# Side-chain swaps in a minibinder against a Cellulomonas chitinilytica DUF3558 protein

The target is a DUF3558 domain-containing protein from Cellulomonas chitinilytica.

Target sequence, possibly a single domain: MAALLLCVVSGCTTPPDLTPVPTVAPSPFICAGVSADSANLILGGEVKAVGPATSNPSFPYFECDITRSDGSGGQIRVIGLPAQNVGESDEAILAYMGGADVTSTITADAPGRGFSSYDSNEIDTVAGALWICDEFALRVRLQDVDVEGRDAETDSVNLLRSMLPWACGGEKVPPASF

Starting binder: NNEELRAIARELLEIFQQLDVDPEVKEELENILAKLFFLLDSNDRGDEEIIEKIIELIEEFAEIIAEAQQ

Co-folded model of the target and the binder:
Amino acid sequence: MAALLLCVVSGCTTPPDLTPVPTVAPSPFICAGVSADSANLILGGEVKAVGPATSNPSFPYFECDITRSDGSGGQIRVIGLPAQNVGESDEAILAYMGGADVTSTITADAPGRGFSSYDSNEIDTVAGALWICDEFALRVRLQDVDVEGRDAETDSVNLLRSMLPWACGGEKVPPASF
Amino acid sequence: NNEELRAIARELLEIFQQLDVDPEVKEELENILAKLFFLLDSNDRGDEEIIEKIIELIEEFAEIIAEAQQ
């Protein structure tokens, strides 16, 4: 009775969902091509997009910012931009990722190459993934994402992989569902 | 801060999309936008030296538009 009541009163403890972020993006989409369910897994709860997603046919730049609906910490930012903005060398790629050390290369069944990173200091924690193909680069950035039992760097890579079909694979980007 | 400057950069991108200017001017503006978003995207921690460069790019963009509309 008391032990059951303490668990219920604490109201705290549905365990985090530890399902791996799918590498095939499920609908619905919170931004064009960004799965809402994947964002929910990463941030550990209900999510919302912050401002409208940005795209421009004359200058290929895409941005989607996602936070928890309840305003608690953690942010996902997905960025698409011309590959030439990042540069061609590994050194330029690392500089674009904020100077953080690359922790891994990414493998995927898609044209291009990619890197993931993790950096934590007294200001914030940033995990990320970047993929570069012909003329396009896709970046997933997770800032202050700390869901117990989840690996933010792995989550960023899986979210990025789920977007490669339209970023670099020639498929049409799914429209935002909301 | 960096987020306020990013909002300004988004507005400049919308302006750029709708501009009808000479191709040489449009290429120059495109190069400025490319540098601008690169600095914004790589300046997660708000380095003030980088913020100054971002502001200079915003000002350069505005100056080029003002001259092109003479």
């Amino acid at each position: 009775m008391a032990a059951l009541l303490l668990c219920v009163v604490s109201g705290c403890t549905t365990p985090p969902d530890l399902t791996p972020v799918p590498t095939v993006a499920p609908s619905p989409f919170i931004c064009a091509g960004v799965s809402a369910d994947s964002a929910n897994l990463i941030l550990g709860g209900e999510v919302k997009a912050v401002g409208p997603a940005t795209s421009n046919p004359s200058f290929p730049y895409f941005e989607c910012d996602i936070t928890r609906s309840d305003g608690s910490g953690g942010q996902i930012r997905v960025i698409g931009l011309p590959a030439q903005n990042v540069g061609e060398s590994d050194e330029a790629i690392l500089a674009y990722m904020g100077g953080a050390d690359v922790t891994s290369t990414i493998t995927a069944d898609a044209p291009g190459r990619g890197f993931s990173s993790y950096d934590s200091n007294e200001i914030d924690t940033v995990a990320g993934a970047l993929w570069i193909c012909d003329e396009f680069a896709l970046r997933v950035r997770l800032q202050d994402v700390d869901v117990e039992g989840r690996d933010a760097e792995t989550d960023s890579v899986n979210l990025l992989r789920s977007m490669l079909p339209w970023a670099c694979g020639g498929e049409k980007v799914p429209p935002a569902s909301f | 801060n960096n987020e306020e400057l990013r909002a300004i950069a988004r507005e400049l991108l919308e302006i750029f999309q709708q501009l009808d200017v000479d191709p040489e001017v449009k290429e120059e503006l495109e190069n400025i936008l490319a540098k601008l978003f690169f600095l914004l995207d790589s300046n997660d921690r708000g380095d003030e030296e980088i913020i100054e460069k971002i502001i200079e790019l915003i000002e350069e963009f505005a100056e080029i538009i003002a001259e092109a509309q003479q």

All structures and binding effects described here were predicted by computer, and none should be taken as an experimental result.

## 1. R45V

With R45V, the modelled interaction became far weaker. The binder's Arg45, in a loop, had formed salt bridges with the target's Asp119 and Asp124. Valine is short and uncharged, so losing those pairings was the likely cause, although the variant could not be placed reliably on the target.

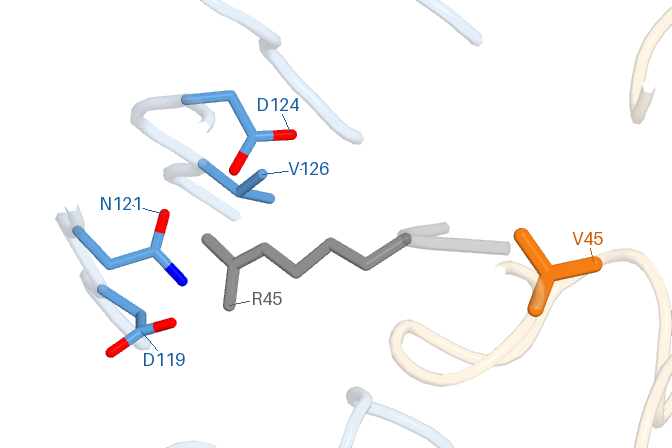
R45V laid onto the earlier pose near target Asp119 and Asp124, with the old side chain gray, the new one orange and target residues blue. Here and below, any dashes link polar atoms that lie close in one sampled model; some don't hold up in repeat predictions, and the text doesn't count them.

## 2. E30S

E30S ranked worse than the working design. Glu30, in the binder's second helix, had rested against the target's Phe59. The variant's binding position was uncertain, but serine may have been too short to cover that ring.

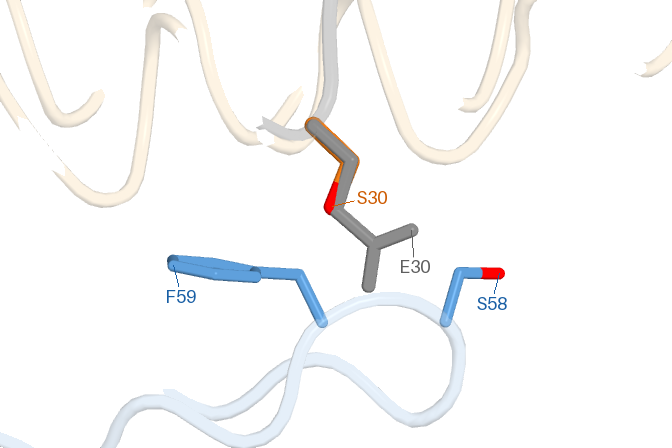
E30S overlaid on the earlier pose, beside target Ser58 and Phe59.

## 3. D44P

The D44P swap weakened the modelled interaction. The binder's loop residue Asp44 had paired with the target's Arg139 and Arg141. Proline removes the charge and restricts the backbone, and without a dependable structure, either could have been responsible.

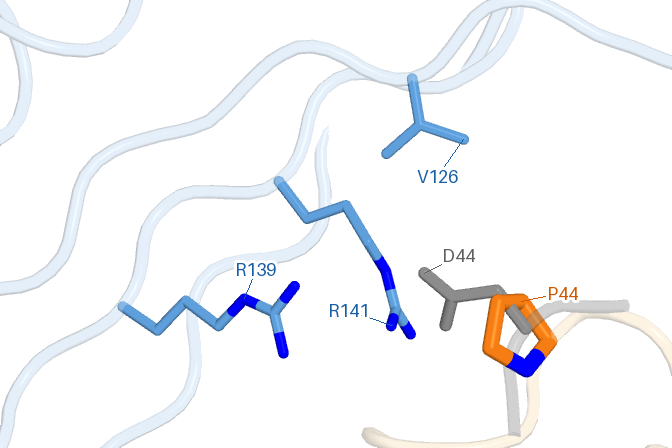
D44P with target Val126, Arg139 and Arg141.

## 4. R45Y

R45Y ranked worse, and no trustworthy binding arrangement emerged. Tyrosine is large and can donate a hydrogen bond, but that apparently could not replace arginine's positive charge beside the target's Asp119 and Asp124.

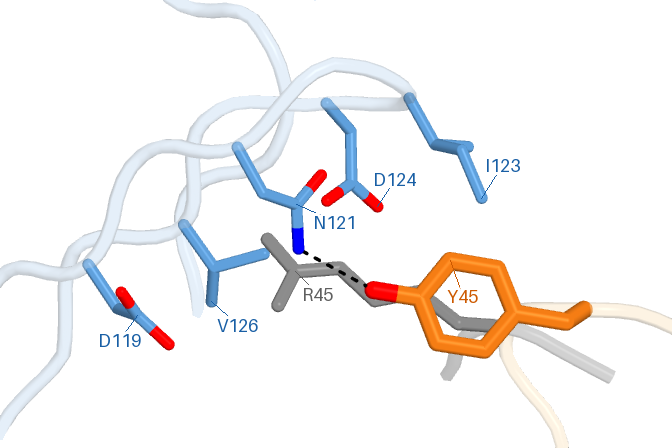
R45Y near target Asp119, Asn121 and Asp124.

## 5. D41F

After D41F, the modelled interaction was much weaker. Asp41, in the binder's second helix, had hydrogen-bonded to the target's Tyr61 and Tyr96, touched Ile79 and made a backbone hydrogen bond to Arg139. A phenyl ring cannot replace the side-chain hydrogen bonds and may have crowded the site, though the variant's placement was unresolved.

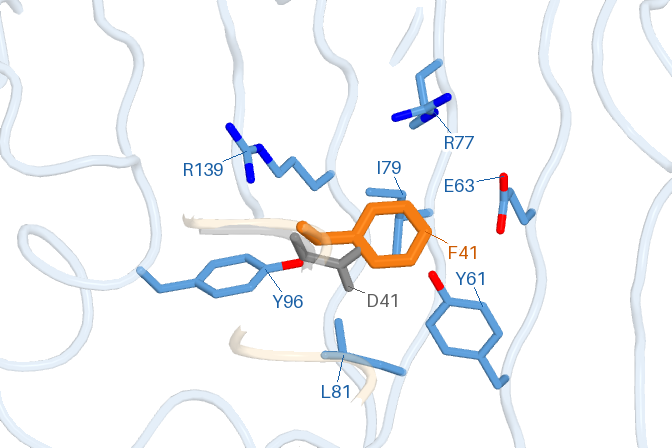
D41F superimposed on the earlier pose, among target Tyr61, Ile79, Tyr96 and Arg139.

## 6. L33K

L33K ranked far worse. Leu33, in the binder's second helix, had lain against the target's Phe59. No reliable complex was predicted, but a charged, flexible lysine was probably a poor substitute in this hydrophobic contact.

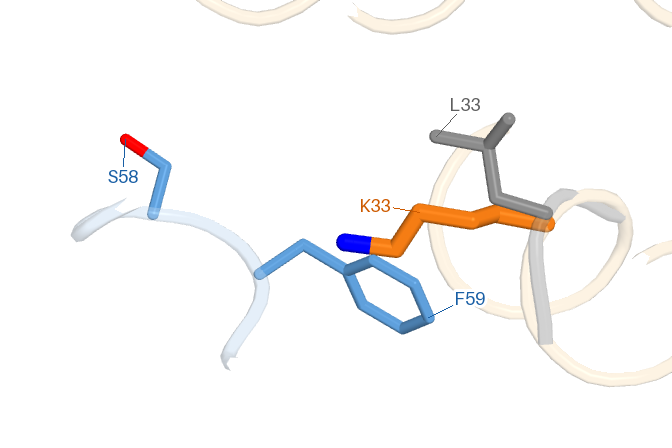
L33K laid onto the earlier pose, next to target Ser58 and Phe59.

## 7. L33I

The variant carrying L33I ranked worse, with its position on the target left in doubt. Isoleucine keeps leucine's size and hydrophobicity but branches closer to the backbone. That may have suited the helix less well or spoiled the fit against the target's Phe59.

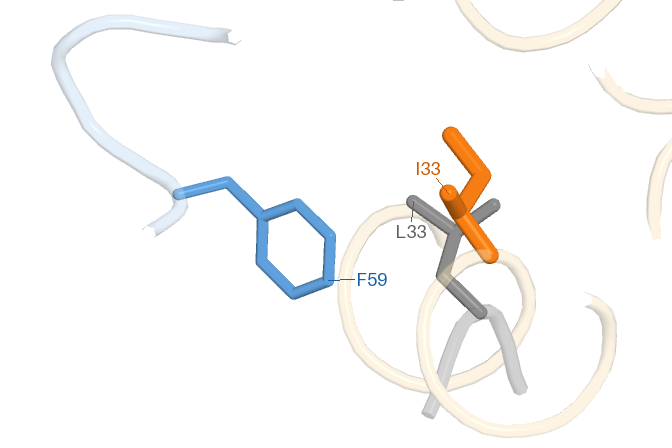
L33I beside target Phe59.

## 8. R45Q

R45Q gave a weaker modelled interaction and no convincing bound structure. Glutamine is polar and flexible, yet cannot form salt bridges with the target's Asp119 and Asp124. This again suggested that hydrogen-bonding ability alone was insufficient.

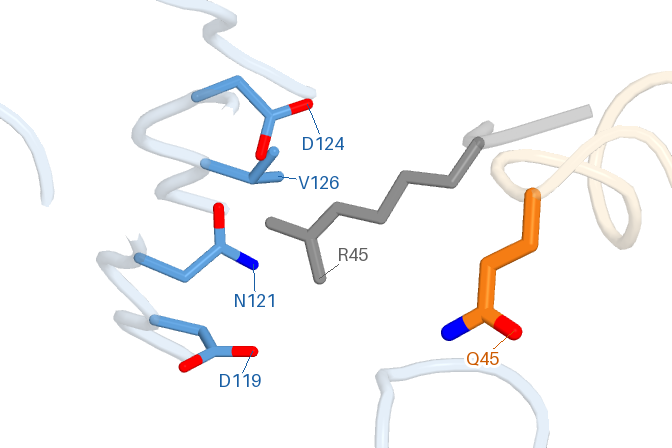
R45Q near target Asp119 and Asp124.

## 9. A34L

With A34L, the modelled interaction became far stronger. Ala34, in the binder's second helix, had touched only the target's Phe59. Leucine kept that contact and reached Pro60 and Pro82, while the binder's Phe38 gained contact with target Leu81. The larger side chain probably filled a hydrophobic space that alanine had left open. This variant became the working design.

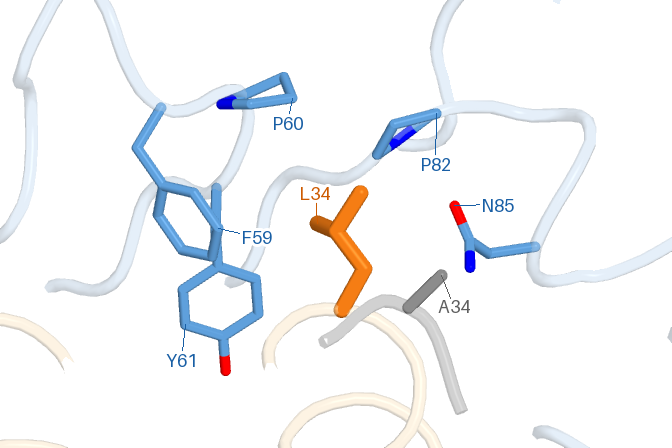
A34L with target Phe59, Pro60 and Pro82.

## 10. V25T

V25T ranked about the same as the working design, which retained valine. Neither side chain at this position in the binder's second helix made a lasting contact with the target, which plausibly explained the indifference.

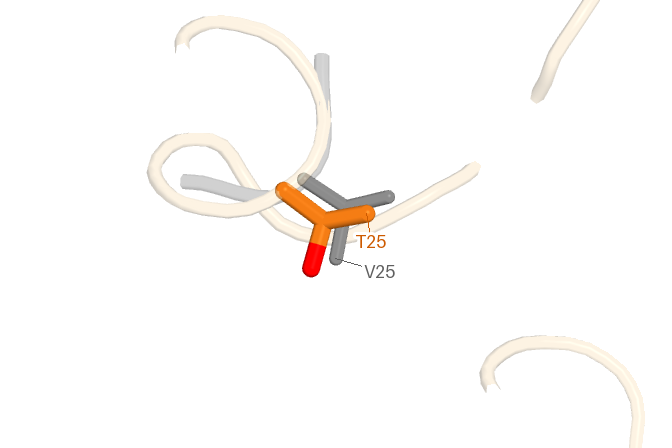
V25T, with no target residue close enough to be drawn.

## 11. D41M

D41M ranked much worse. In the working design, Asp41 had hydrogen-bonded to the target's Tyr61 and nestled against Tyr61, Ile79 and Tyr96. Methionine touched Ile79 and Arg139 and preserved the backbone hydrogen bond to Arg139, but lost both tyrosines.

The binder's Arg6 also lost its hydrogen bond to Tyr61, and its Arg45 no longer lay closely against target Asp124. A small polar side chain seemed necessary to hold this network together.

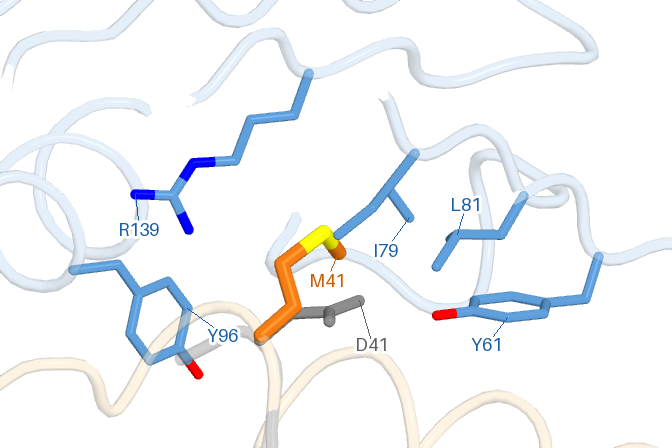
D41M among target Tyr61, Ile79, Tyr96 and Arg139.

## 12. R6T

The modelled interaction weakened with R6T. Arg6, in the binder's first helix, had formed a hydrogen bond with the target's Tyr61 and a salt bridge with Glu63, while lying against the like-charged Arg77. Threonine held no steady contact, and the salt bridge from binder Glu3 to Arg77 disappeared too. Those losses evidently outweighed any relief from charge repulsion.

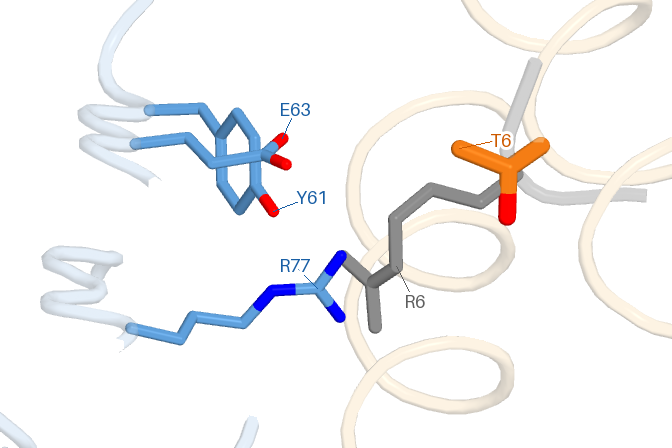
R6T with target Tyr61, Glu63 and Arg77.

## 13. R45T

R45T left the modelled interaction far weaker. Besides its salt bridges, Arg45 in the working design had hydrogen-bonded to the backbone of target Asp119 and rested against Asp124. Threonine made no persistent contact, and the binder's neighboring Asp44 lost its close fit against target Arg141.

Every replacement had removed the positive charge. The short, beta-branched valine and threonine fared worst, hinting that reach or loop shape also mattered.

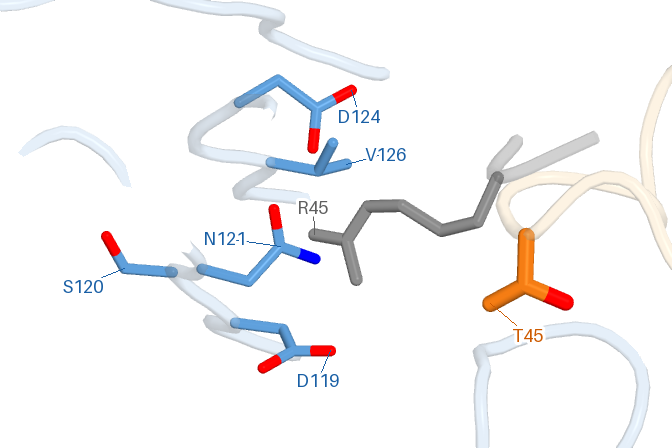
R45T near target Asp119, Ser120 and Asp124.

## 14. D41F

Made this time in the Leu34 working design, D41F again ranked far worse. The complex could not be modelled with confidence. The added hydrophobic contacts apparently could not compensate for losing aspartate beside the target's Tyr61 and Tyr96.

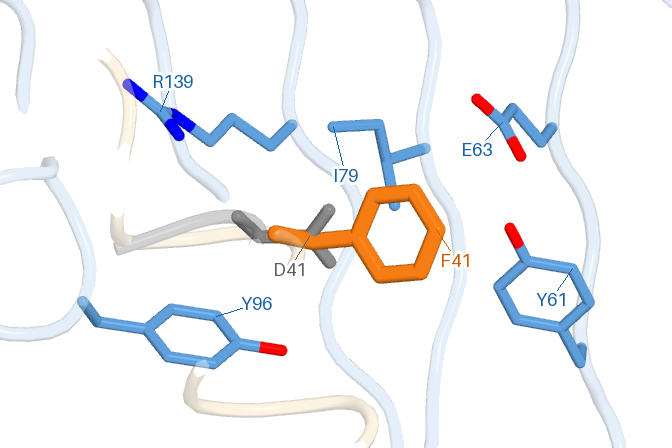
D41F with target Tyr61, Ile79, Tyr96 and Arg139.

## 15. E30Y

E30Y ranked worse. Tyrosine kept glutamate's contact with the target's Phe59 and added Pro60, while binder Arg45 lost its close fit against target Asp124. These contacts did not clearly explain the result, and both a smaller and a larger side chain had now ranked below glutamate.

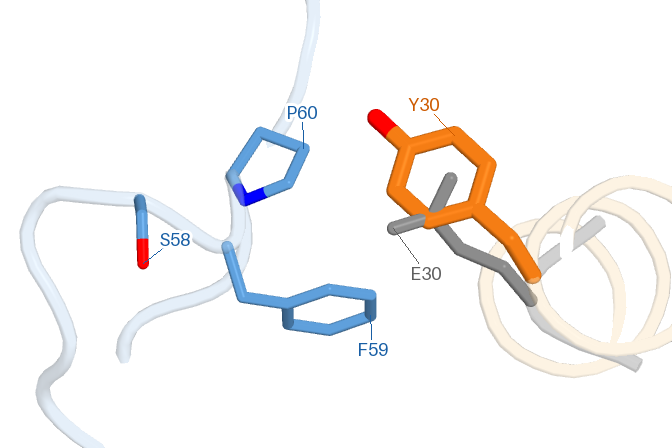
E30Y beside target Ser58, Phe59 and Pro60.

## 16. F38N

Introducing F38N weakened the modelled interaction. Phe38, in the binder's second helix, had sat against the target's Leu81, Asn85 and Tyr96. Asparagine traded those contacts for a hydrogen bond to the Asn85 backbone, and binder Arg45 again lay less snugly against target Asp124. The polar bond was probably poor compensation for the ring's broad surface.

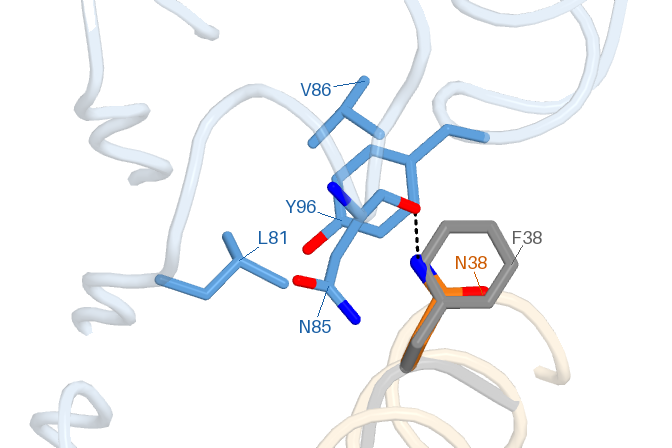
F38N with target Leu81, Asn85, Val86 and Tyr96.

## 17. F38L

F38L also ranked worse. Leucine still touched the target's Asn85 and Tyr96 but missed Leu81. Together with the asparagine result, this suggested that the site needed phenylalanine's size and shape as well as its hydrophobicity.

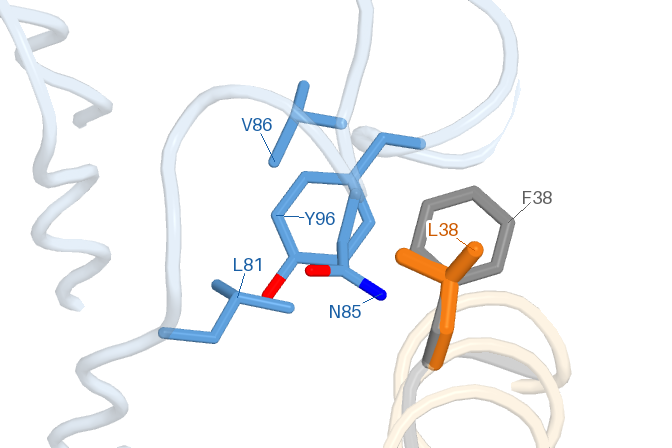
F38L with target Leu81, Asn85, Val86 and Tyr96.

## 18. R10Y

R10Y made the modelled interaction stronger. Arg10, in the binder's first helix, had formed salt bridges with the target's Glu63 and Asp65, but sat near the positive Arg77. Tyrosine lay against target Pro52 and Glu63 and hydrogen-bonded to Glu63. The new surface contact and reduced repulsion probably outweighed the lost salt bridges.

Binder Arg45 lost its close fit against target Asp124 here too, so that loss alone was a poor guide to outcome. This variant became the working design.

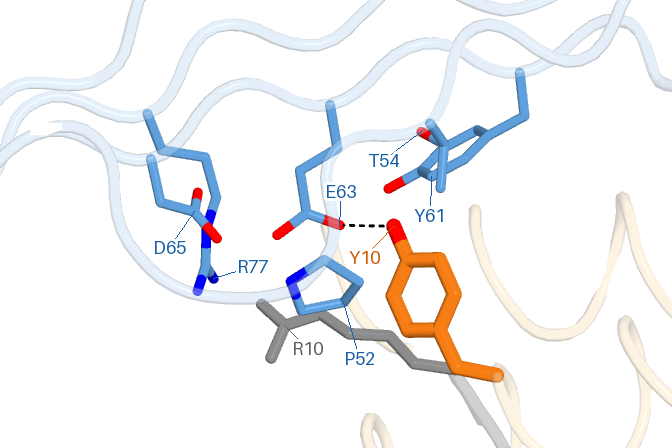
R10Y with target Pro52, Glu63, Asp65 and Arg77.

## What the predictions favor

The best design combined A34L and R10Y. It ranked far better than the starting binder, and its interface was predicted with confidence.

Final binder: NNEELRAIAYELLEIFQQLDVDPEVKEELENILLKLFFLLDSNDRGDEEIIEKIIELIEEFAEIIAEAQQ

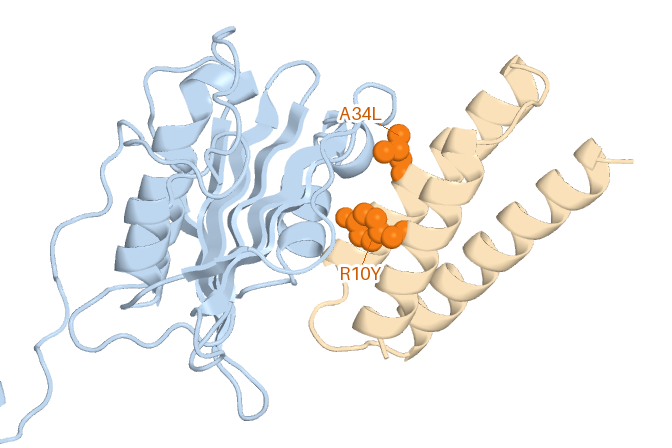
The final complex, with the target pale blue, the binder pale orange and the changed side chains as orange spheres.

The predictions favor well-fitted hydrophobic side chains on the binder's second helix: Leu33 against target Phe59, Leu34 reaching across Phe59, Pro60 and Pro82, and Phe38 covering Leu81, Asn85, Val86 and Tyr96. Glutamate was preferred at position 30, for unclear reasons. Binder Leu13 and Phe37 also touched Phe59, but were never varied.

The polar positions were selective. The models favor a small hydrogen-bonding Asp41 beside target Tyr61, an acidic Asp44 facing Arg139 and Arg141, and a long, positive Arg45 reaching Asp119 and Asp124. On the first helix, they favor Arg6 linking target Tyr61 and Glu63, and a neutral, hydrogen-bonding aromatic at position 10 against Pro52 and Glu63.

The swaps to avoid, on these predictions, are bulky hydrophobic residues at binder position 41, neutral ones at 45, proline at 44, threonine at 6, lysine or isoleucine at 33, and smaller side chains at 38.